A tyrosine on a helix of the target, a DUF3168 domain-containing protein from Actinomadura, marks the site considered here. Near it lie a second tyrosine, a proline-bearing loop and several acidic side chains. The binder is a nanobody, numbered sequentially along its chain rather than by an antibody convention. All structures and changes in binding described here are computed predictions, with no experimental observation behind them.

The target sequence is: MADLPKLPDTEALALDLLNYYLPGEANFRTTAPNDWSKALPLVWVARTSGRTVDYRVDHAILSVSVVASTRKAASDLARRVQSAFYQARRDNYFSEEGVVSNFETIKGPQLDRDGLTGKHPDSFNFDATYDLWARARD

The starting nanobody is: QVQLVESGGGLVQAGGSLRLSCAASGSVSGIFSMGWYRQAPGKERELVAAINSRGDRAYYADSVKGRFTISRDNAKNTVYLQMNSLKPEDTAVYYCAAKHRYRDDPYWGQGTQVTVSS

Folding the sequences together gives this model.
């Protein structure tokens, strides 16, 4: 009996590529950390919408929050994260979780004054929204 | 489960060199990066260097750039930290860490002491 085909996991693929292109530059996660003060700099990735096309390609809308202890650090890291996604598109980055087939910026990094920083006043949060296309690996 | 075994720590005079090794075993195919952290007494653990799974991209803390080099031998699942031009402020327990695809928290080694005397 053959196993069902494995669909791409675009959140996991995003973590894979971020750890590949930016090793050590942040804590890259899909879940909120228990202790935010010890998790900075943090990059929090979540798939907030999207669609799977023909069960082989995921068009994932990713919310990406970059949090650091200074505004400059958060802003600089947010741009490096965006750049890593563009490089992954250029390289057709792949891992066990899938293959990057396209990437676009829906909303570039912007300071979020009321979101995560409202709960953690000694930190700075830049939010972005990206469209990352992942196809399944055979 | 991943097990990390560090070696190579010791006592060295300022200006000297040490090479740390960290061998990974167990579910190593899921490791997407490895690195070295250090913790001096009374201070928080800080990242020193990290290297991606292919070994072609590395990060260094500003305090060690130009003096420390991280590398890996994927055939042996081992990561090395070459520490040159050591300073007393490099004195710390050095911990190997491995980030794994299916865990939010890294796997940690037990640590190895590096002491740099004046």
């Amino acid at each position: 009996m053959a196993d069902l085909p494995k669909l791409p996991d675009t959140e996991a693929l995003a973590l894979d590529l971020l750890n590949y292109y930016l090793p050590g530059e942040a804590n890259f996660r899909t879940t909120a950390p228990n202790d935010w003060s010890k998790a900075l700099p943090l990059v929090w990735v979540a798939r907030t919408s999207g669609r799977t096309v023909d069960y082989r390609v995921d068009h994932a809308i990713l919310s990406v929050s970059v949090v650091a202890s200074t505004r400059k650090a958060a802003s600089d890291l947010a741009r490096r994260v965006q750049s890593a996604f563009y490089q992954a598109r250029r390289d057709n980055y792949f891992s066990e979780e899938g293959v990057v087939s396209n990437f676009e910026t829906i909303k570039g990094p912007q300071l979020d004054r009321d979101g995560l920083t409202g709960k953690h006043p000694d930190s700075f949060n830049f939010d972005a929204t990206y469209d990352l296309w992942a196809r399944a690996r055979d | 489960q991943v097990q990390l075994v560090e070696s190579g720590g010791g006592l060295v005079q300022a200006g000297g060199s040490l090479r740390l090794s960290c061998a990974a075993s167990g579910s190593v195919s899921g490791i997407f990066s490895m690195g070295w952290y250090r913790q001096a007494p009374g201070k928080e653990r800080e990242l020193v260097a990290a290297i991606n799974s292919r070994g072609d991209r590395a990060y260094y803390a500003d305090s060690v750039k130009g003096r420390f080099t991280i590398s890996r031998d994927n055939a042996k699942n081992t990561v090395y930290l070459q520490m040159n031009s050591l300073k007393p402020e490099d004195t710390a327990v050095y911990y190997c860490a491995a980030k794994h695809r299916y865990r939010d928290d890294p796997y940690w080694g037990q640590g190895t002491q590096v002491t740099v005397s004046s």

In the starting design, which serves as the first lead, CDR2 gathers around the target's Y20 and P23. CDR1 rests against the target's N19, and CDR3 forms salt bridges with its D16, E96 and R29.

The first candidate combines Y59G and K99S. The binder's Y59, in CDR2, packs against the target's E25, while K99, in CDR3, hydrogen-bonds to the backbone of the target's A26. The predicted effect is negative. G59 only grazes the target's P23 and S99 its N19, and the binder's Y102 loses a hydrogen bond to the target's E97. The shorter residues probably cannot reach the old partners, though their separate costs are unknown.

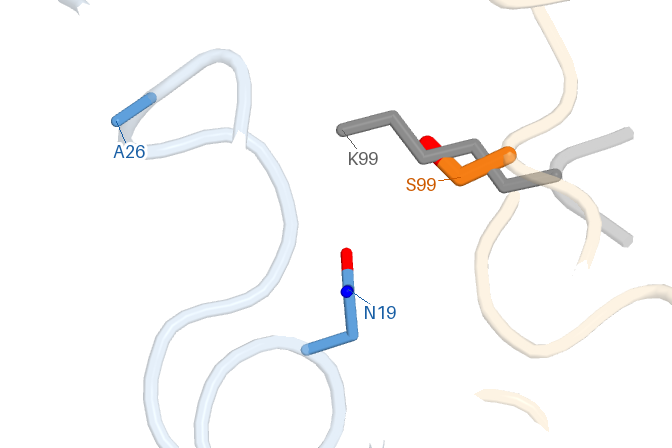
K99S is shown with the target's N19 and A26, with the old side chain in gray, the new one in orange and target residues in blue. Throughout, dashed lines are the polar contacts of just the one model drawn; the text follows the consensus of the predictions, so the two can differ.

R57P replaces a CDR2 arginine that lies against the target's Y21 and P23. Here the predicted effect is strongly negative, and the model finds no reliable placement for the binder. Proline lacks arginine's reach and restricts the backbone, either of which could unsettle the loop.

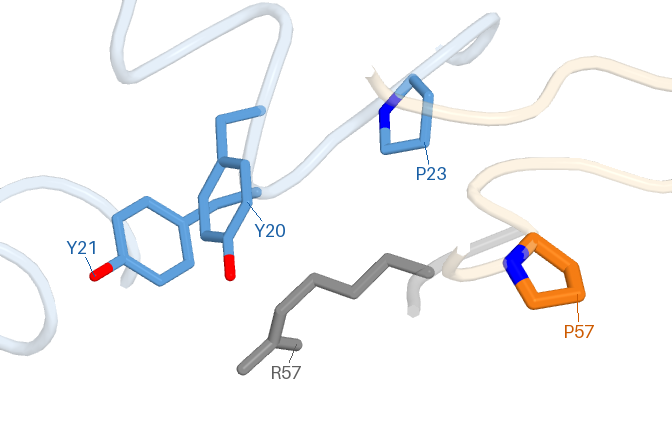
R57P is laid onto the lead's pose beside the target's Y20, Y21 and P23.

The next candidate pairs R54S with Y102L. In CDR2, R54 packs on and hydrogen-bonds to the target's Y20; in CDR3, Y102 hydrogen-bonds to the target's E97. Together the mutations have a large negative predicted effect, leaving the pose uncertain. Serine is much shorter than arginine and leucine has no hydroxyl, so either may forfeit a useful contact.

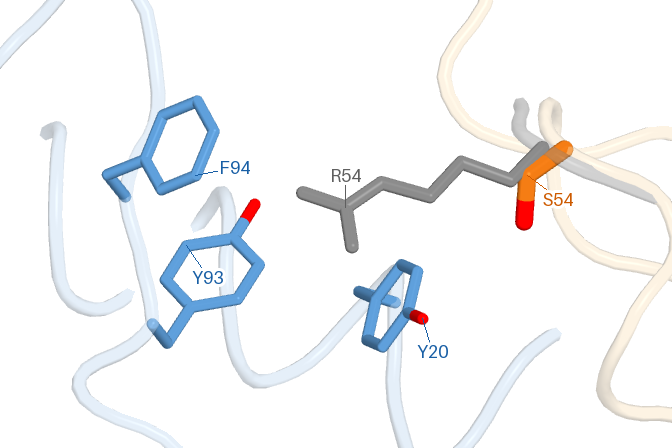
R54S is shown with the target's Y20, Y93 and F94.

A50Y puts an aromatic ring where a CDR2 methyl group meets the target's P23. The predicted effect is again sharply negative. No dependable complex emerges, plausibly because there is too little room for a ring beside the proline.

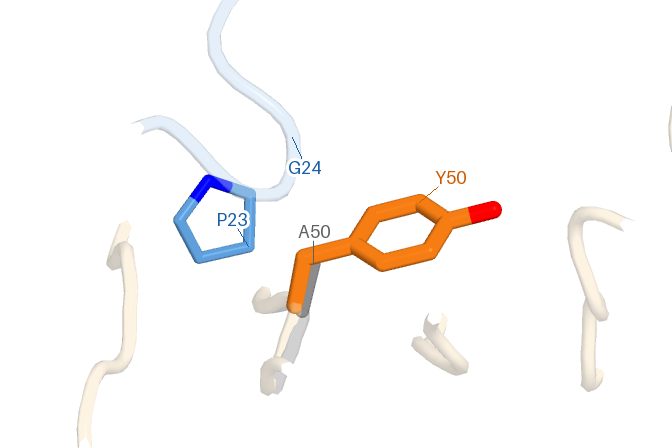
A50Y is shown with the target's P23 and G24.

In CDR3, R101H alters an arginine that forms salt bridges with the target's D16 and E96 and packs against E96 and E97. The model predicts a large negative effect and cannot dock the candidate with confidence. Histidine is shorter and mostly uncharged at neutral pH, so it is probably a poor partner for this acidic patch.

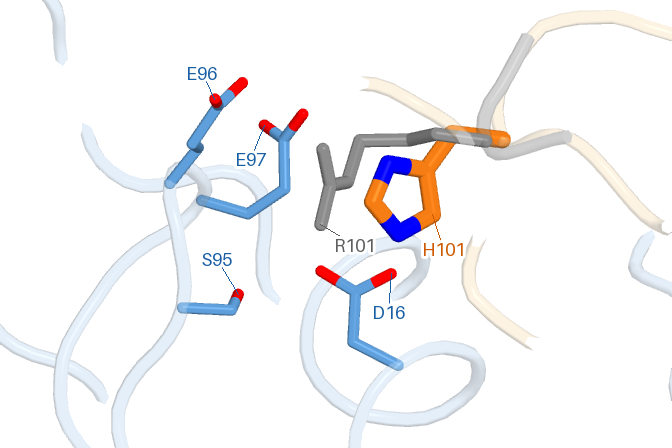
R101H is laid onto the lead's pose near the target's D16, S95, E96 and E97.

R57G returns to the binder's arginine that covers the target's Y21 and P23. Its predicted effect is strongly negative, with no trustworthy pose. Since flexible glycine fails as rigid proline does, the common cause may be the loss of a side chain long enough to cover this surface.

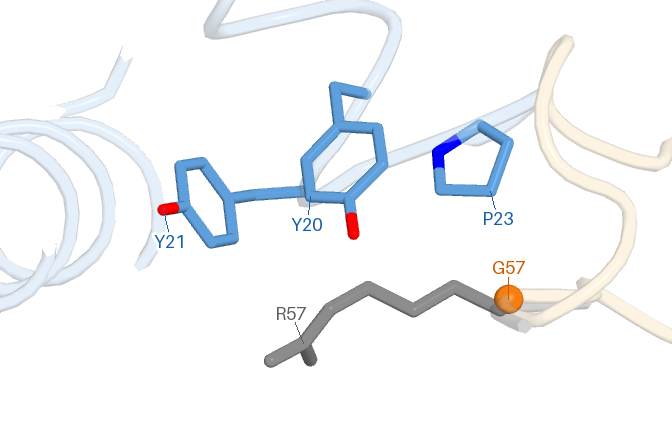
R57G is shown with the target's Y20, Y21 and P23.

F32Y adds a hydroxyl to the CDR1 phenylalanine that rests on the target's N19. The predicted effect is negative. The placement of the binder becomes doubtful, so there are no contacts to explain the result; the hydroxyl may simply point where it cannot be accommodated.

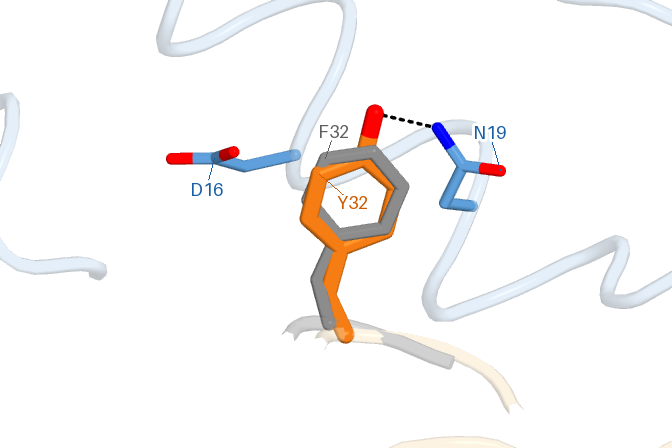
F32Y is shown with the target's D16 and N19.

Next door in CDR1, S33T adds a methyl group to a serine that only brushes the target's N19. This time the predicted effect is positive, and the candidate becomes the current lead. T33 touches N19 just as lightly, and the binder's A50 actually loses its packing on the target's P23. The contacts do not account for the gain, although a branched side chain might steady the loop.

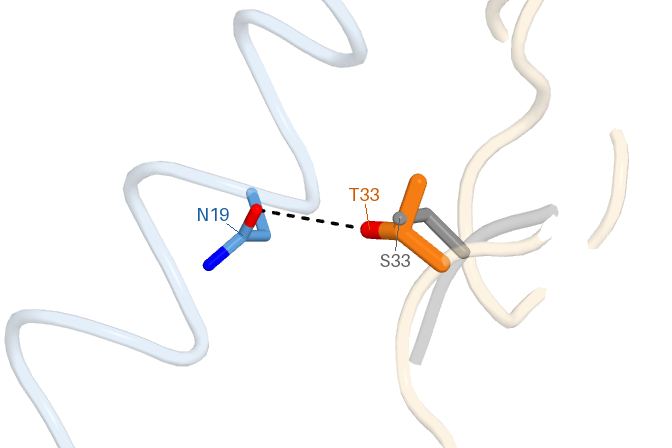
S33T is shown with the target's N19.

With T33 retained, the next candidate introduces S53N and R57Y in CDR2. S53 makes only glancing contact with the target's Y20, and R57 lies on its Y21 and P23. The pair has a positive predicted effect, and both mutations pass into the current lead. N53 stays at the margin, whereas Y57 packs against the target's Y20 as well as Y21 and P23. The binder's A50 and Y59 also regain their packing on the target's P23 and E25, respectively. A tyrosine ring plausibly suits this cluster of rings, but neither mutation is tested alone.

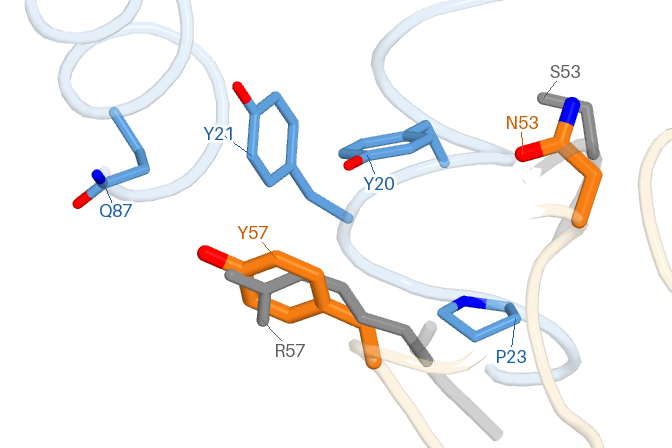
R57Y and S53N are shown with the target's Y20, Y21, P23 and Q87.

F32R and K99E together place a positive charge in CDR1 and reverse one in CDR3. In the current lead, F32 packs on the target's N19, and K99 only skims its N19, A26 and F28. The predicted effect is neutral, so neither mutation is kept. R32 packs against the target's L15 and N19 and forms a salt bridge with D16, while E99 hardly touches N19. A gain at one position may offset a loss at the other, or both may matter little.

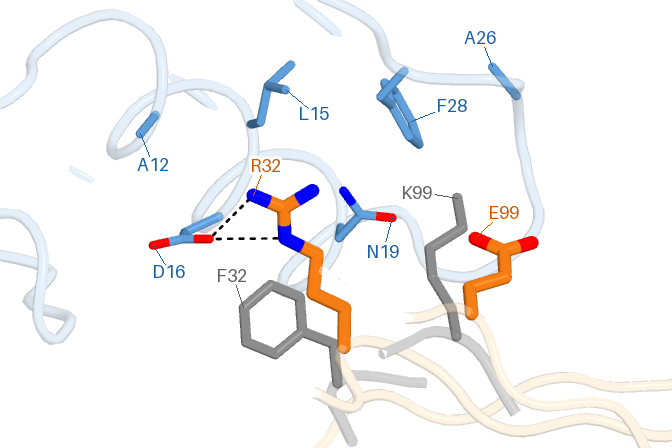
F32R and K99E are shown with the target's A12, L15, D16, N19, A26 and F28.

Y57F removes just the hydroxyl from the binder's tyrosine that spans the target's Y20, Y21 and P23. The predicted effect is strongly negative, and the pose is no longer credible. A ring alone therefore seems insufficient. Arginine and tyrosine both have length and a polar tip, which may be what this position needs, although no hydrogen bond from Y57 is identified to explain it.

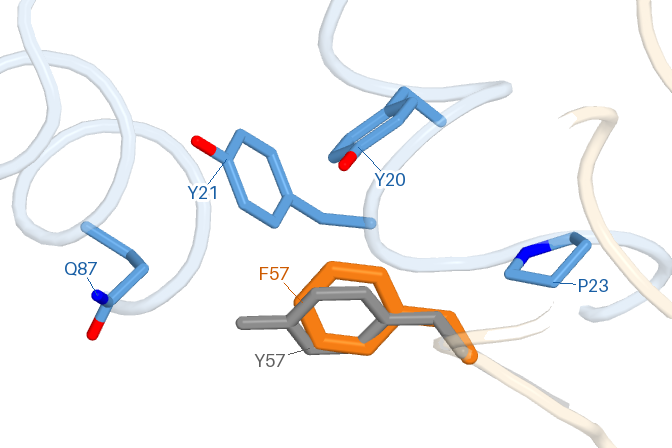
Y57F is laid onto the lead's pose beside the target's Y20, Y21, P23 and Q87.

I51S shrinks a CDR2 isoleucine that scarcely meets the target's P23. The predicted effect is negligible, and the current lead stands. S51 is equally peripheral, though the binder's D104 picks up packing on the target's R29. Side chain 51 probably contributes little to the interface.

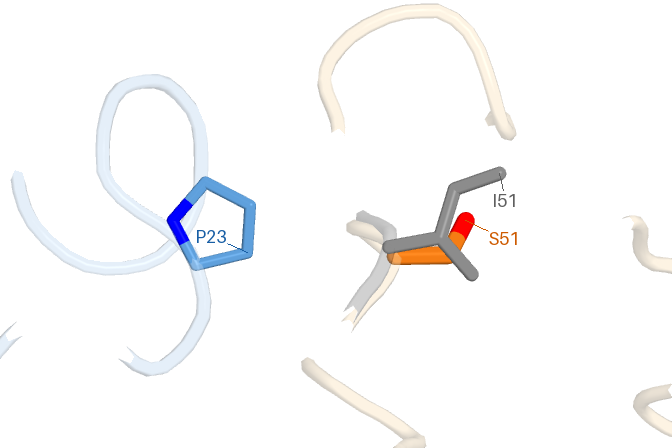
I51S is shown with the target's P23.

A50N tries a medium-sized polar group in place of the binder's alanine against the target's P23. For this candidate the predicted effect is negative. N50 packs on both P23 and G24, so touching more of the target is not in itself an advantage. Along with the larger penalty for tyrosine, this suggests a tight space best filled by a small side chain.

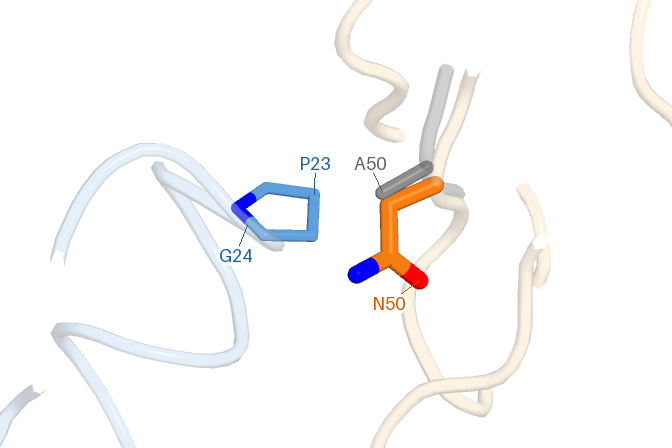
A50N is shown with the target's P23 and G24.

N52L changes a CDR2 asparagine that hydrogen-bonds to the backbone of the target's Y20 and packs against Y20 and P23. A large negative effect is predicted, and the binder has no well-defined position. Leucine is similar in size but lacks the amide, so the lost backbone hydrogen bond is the likely cause.

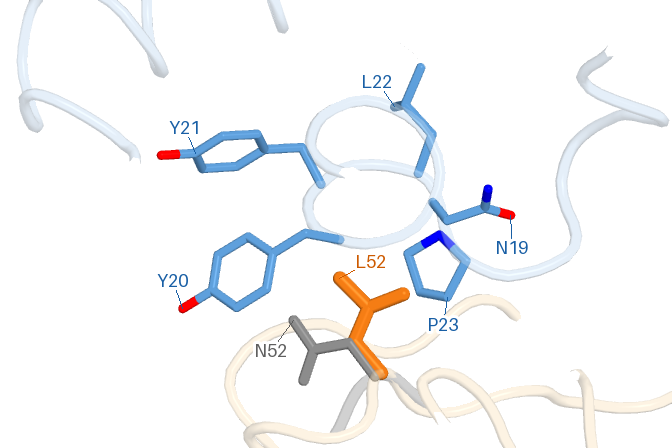
N52L is laid onto the lead's pose near the target's N19, Y20, Y21, L22 and P23.

F32W enlarges the CDR1 ring that sits on the target's N19. The predicted effect is positive, and the mutation joins the current lead. W32 packs against the target's L15 and N19 and hydrogen-bonds to D16, while the binder's T33 now packs on N19. The indole offers a broad face and an NH donor, apparently in a geometry that tyrosine's hydroxyl cannot match. R32 reaches the same target residues, but its own contribution is obscured by K99E.

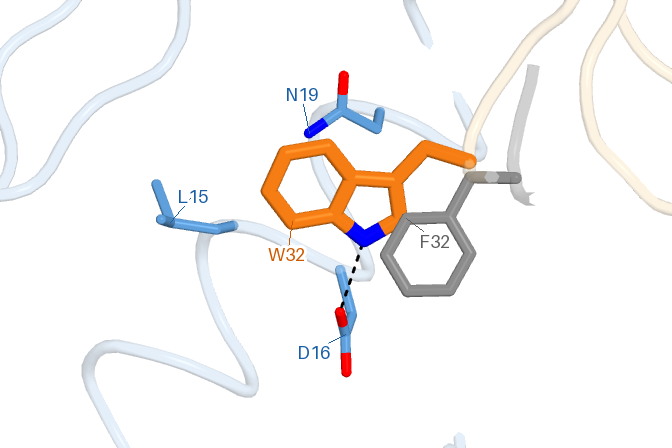
F32W is shown with the target's L15, D16 and N19.

This candidate, carrying F32W, S33T, S53N and R57Y, is the best overall. Its interface is modelled with confidence, and its predicted binding is far better than that of the starting design.

Its sequence is: QVQLVESGGGLVQAGGSLRLSCAASGSVSGIWTMGWYRQAPGKERELVAAINNRGDYAYYADSVKGRFTISRDNAKNTVYLQMNSLKPEDTAVYYCAAKHRYRDDPYWGQGTQVTVSS

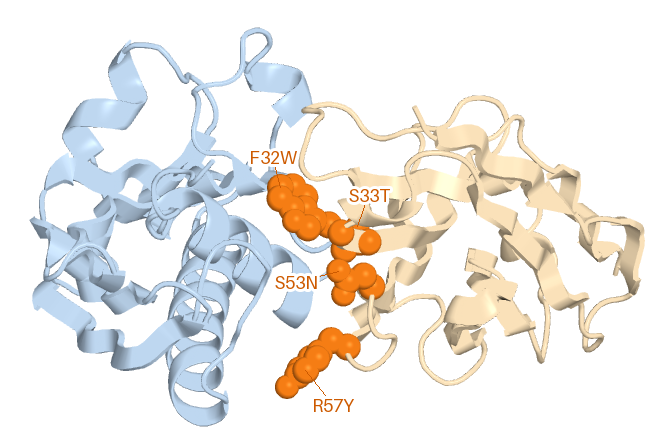
The whole final complex is shown with the target in pale blue, the binder in pale orange and the side chains that differ from the start as orange spheres.

The predictions favor a binder whose CDR2 fits closely around the target's Y20, Y21 and P23. That calls for a small residue at binder position 50, a hydrogen-bonding amide at 52 and a long, polar-tipped side chain at 57, with tyrosine in the best design. Along the target's helix, they favor tryptophan at binder position 32 to meet L15, D16 and N19, threonine at 33, and arginine at 101 to pair with D16. The best design also keeps R54, Y59, K99 and Y102, which are changed only in pairs, and a salt bridge from its D104 to the target's R29. The predictions argue against added bulk at 50, leucine at 52, proline, glycine or phenylalanine at 57, tyrosine at 32 and histidine at 101.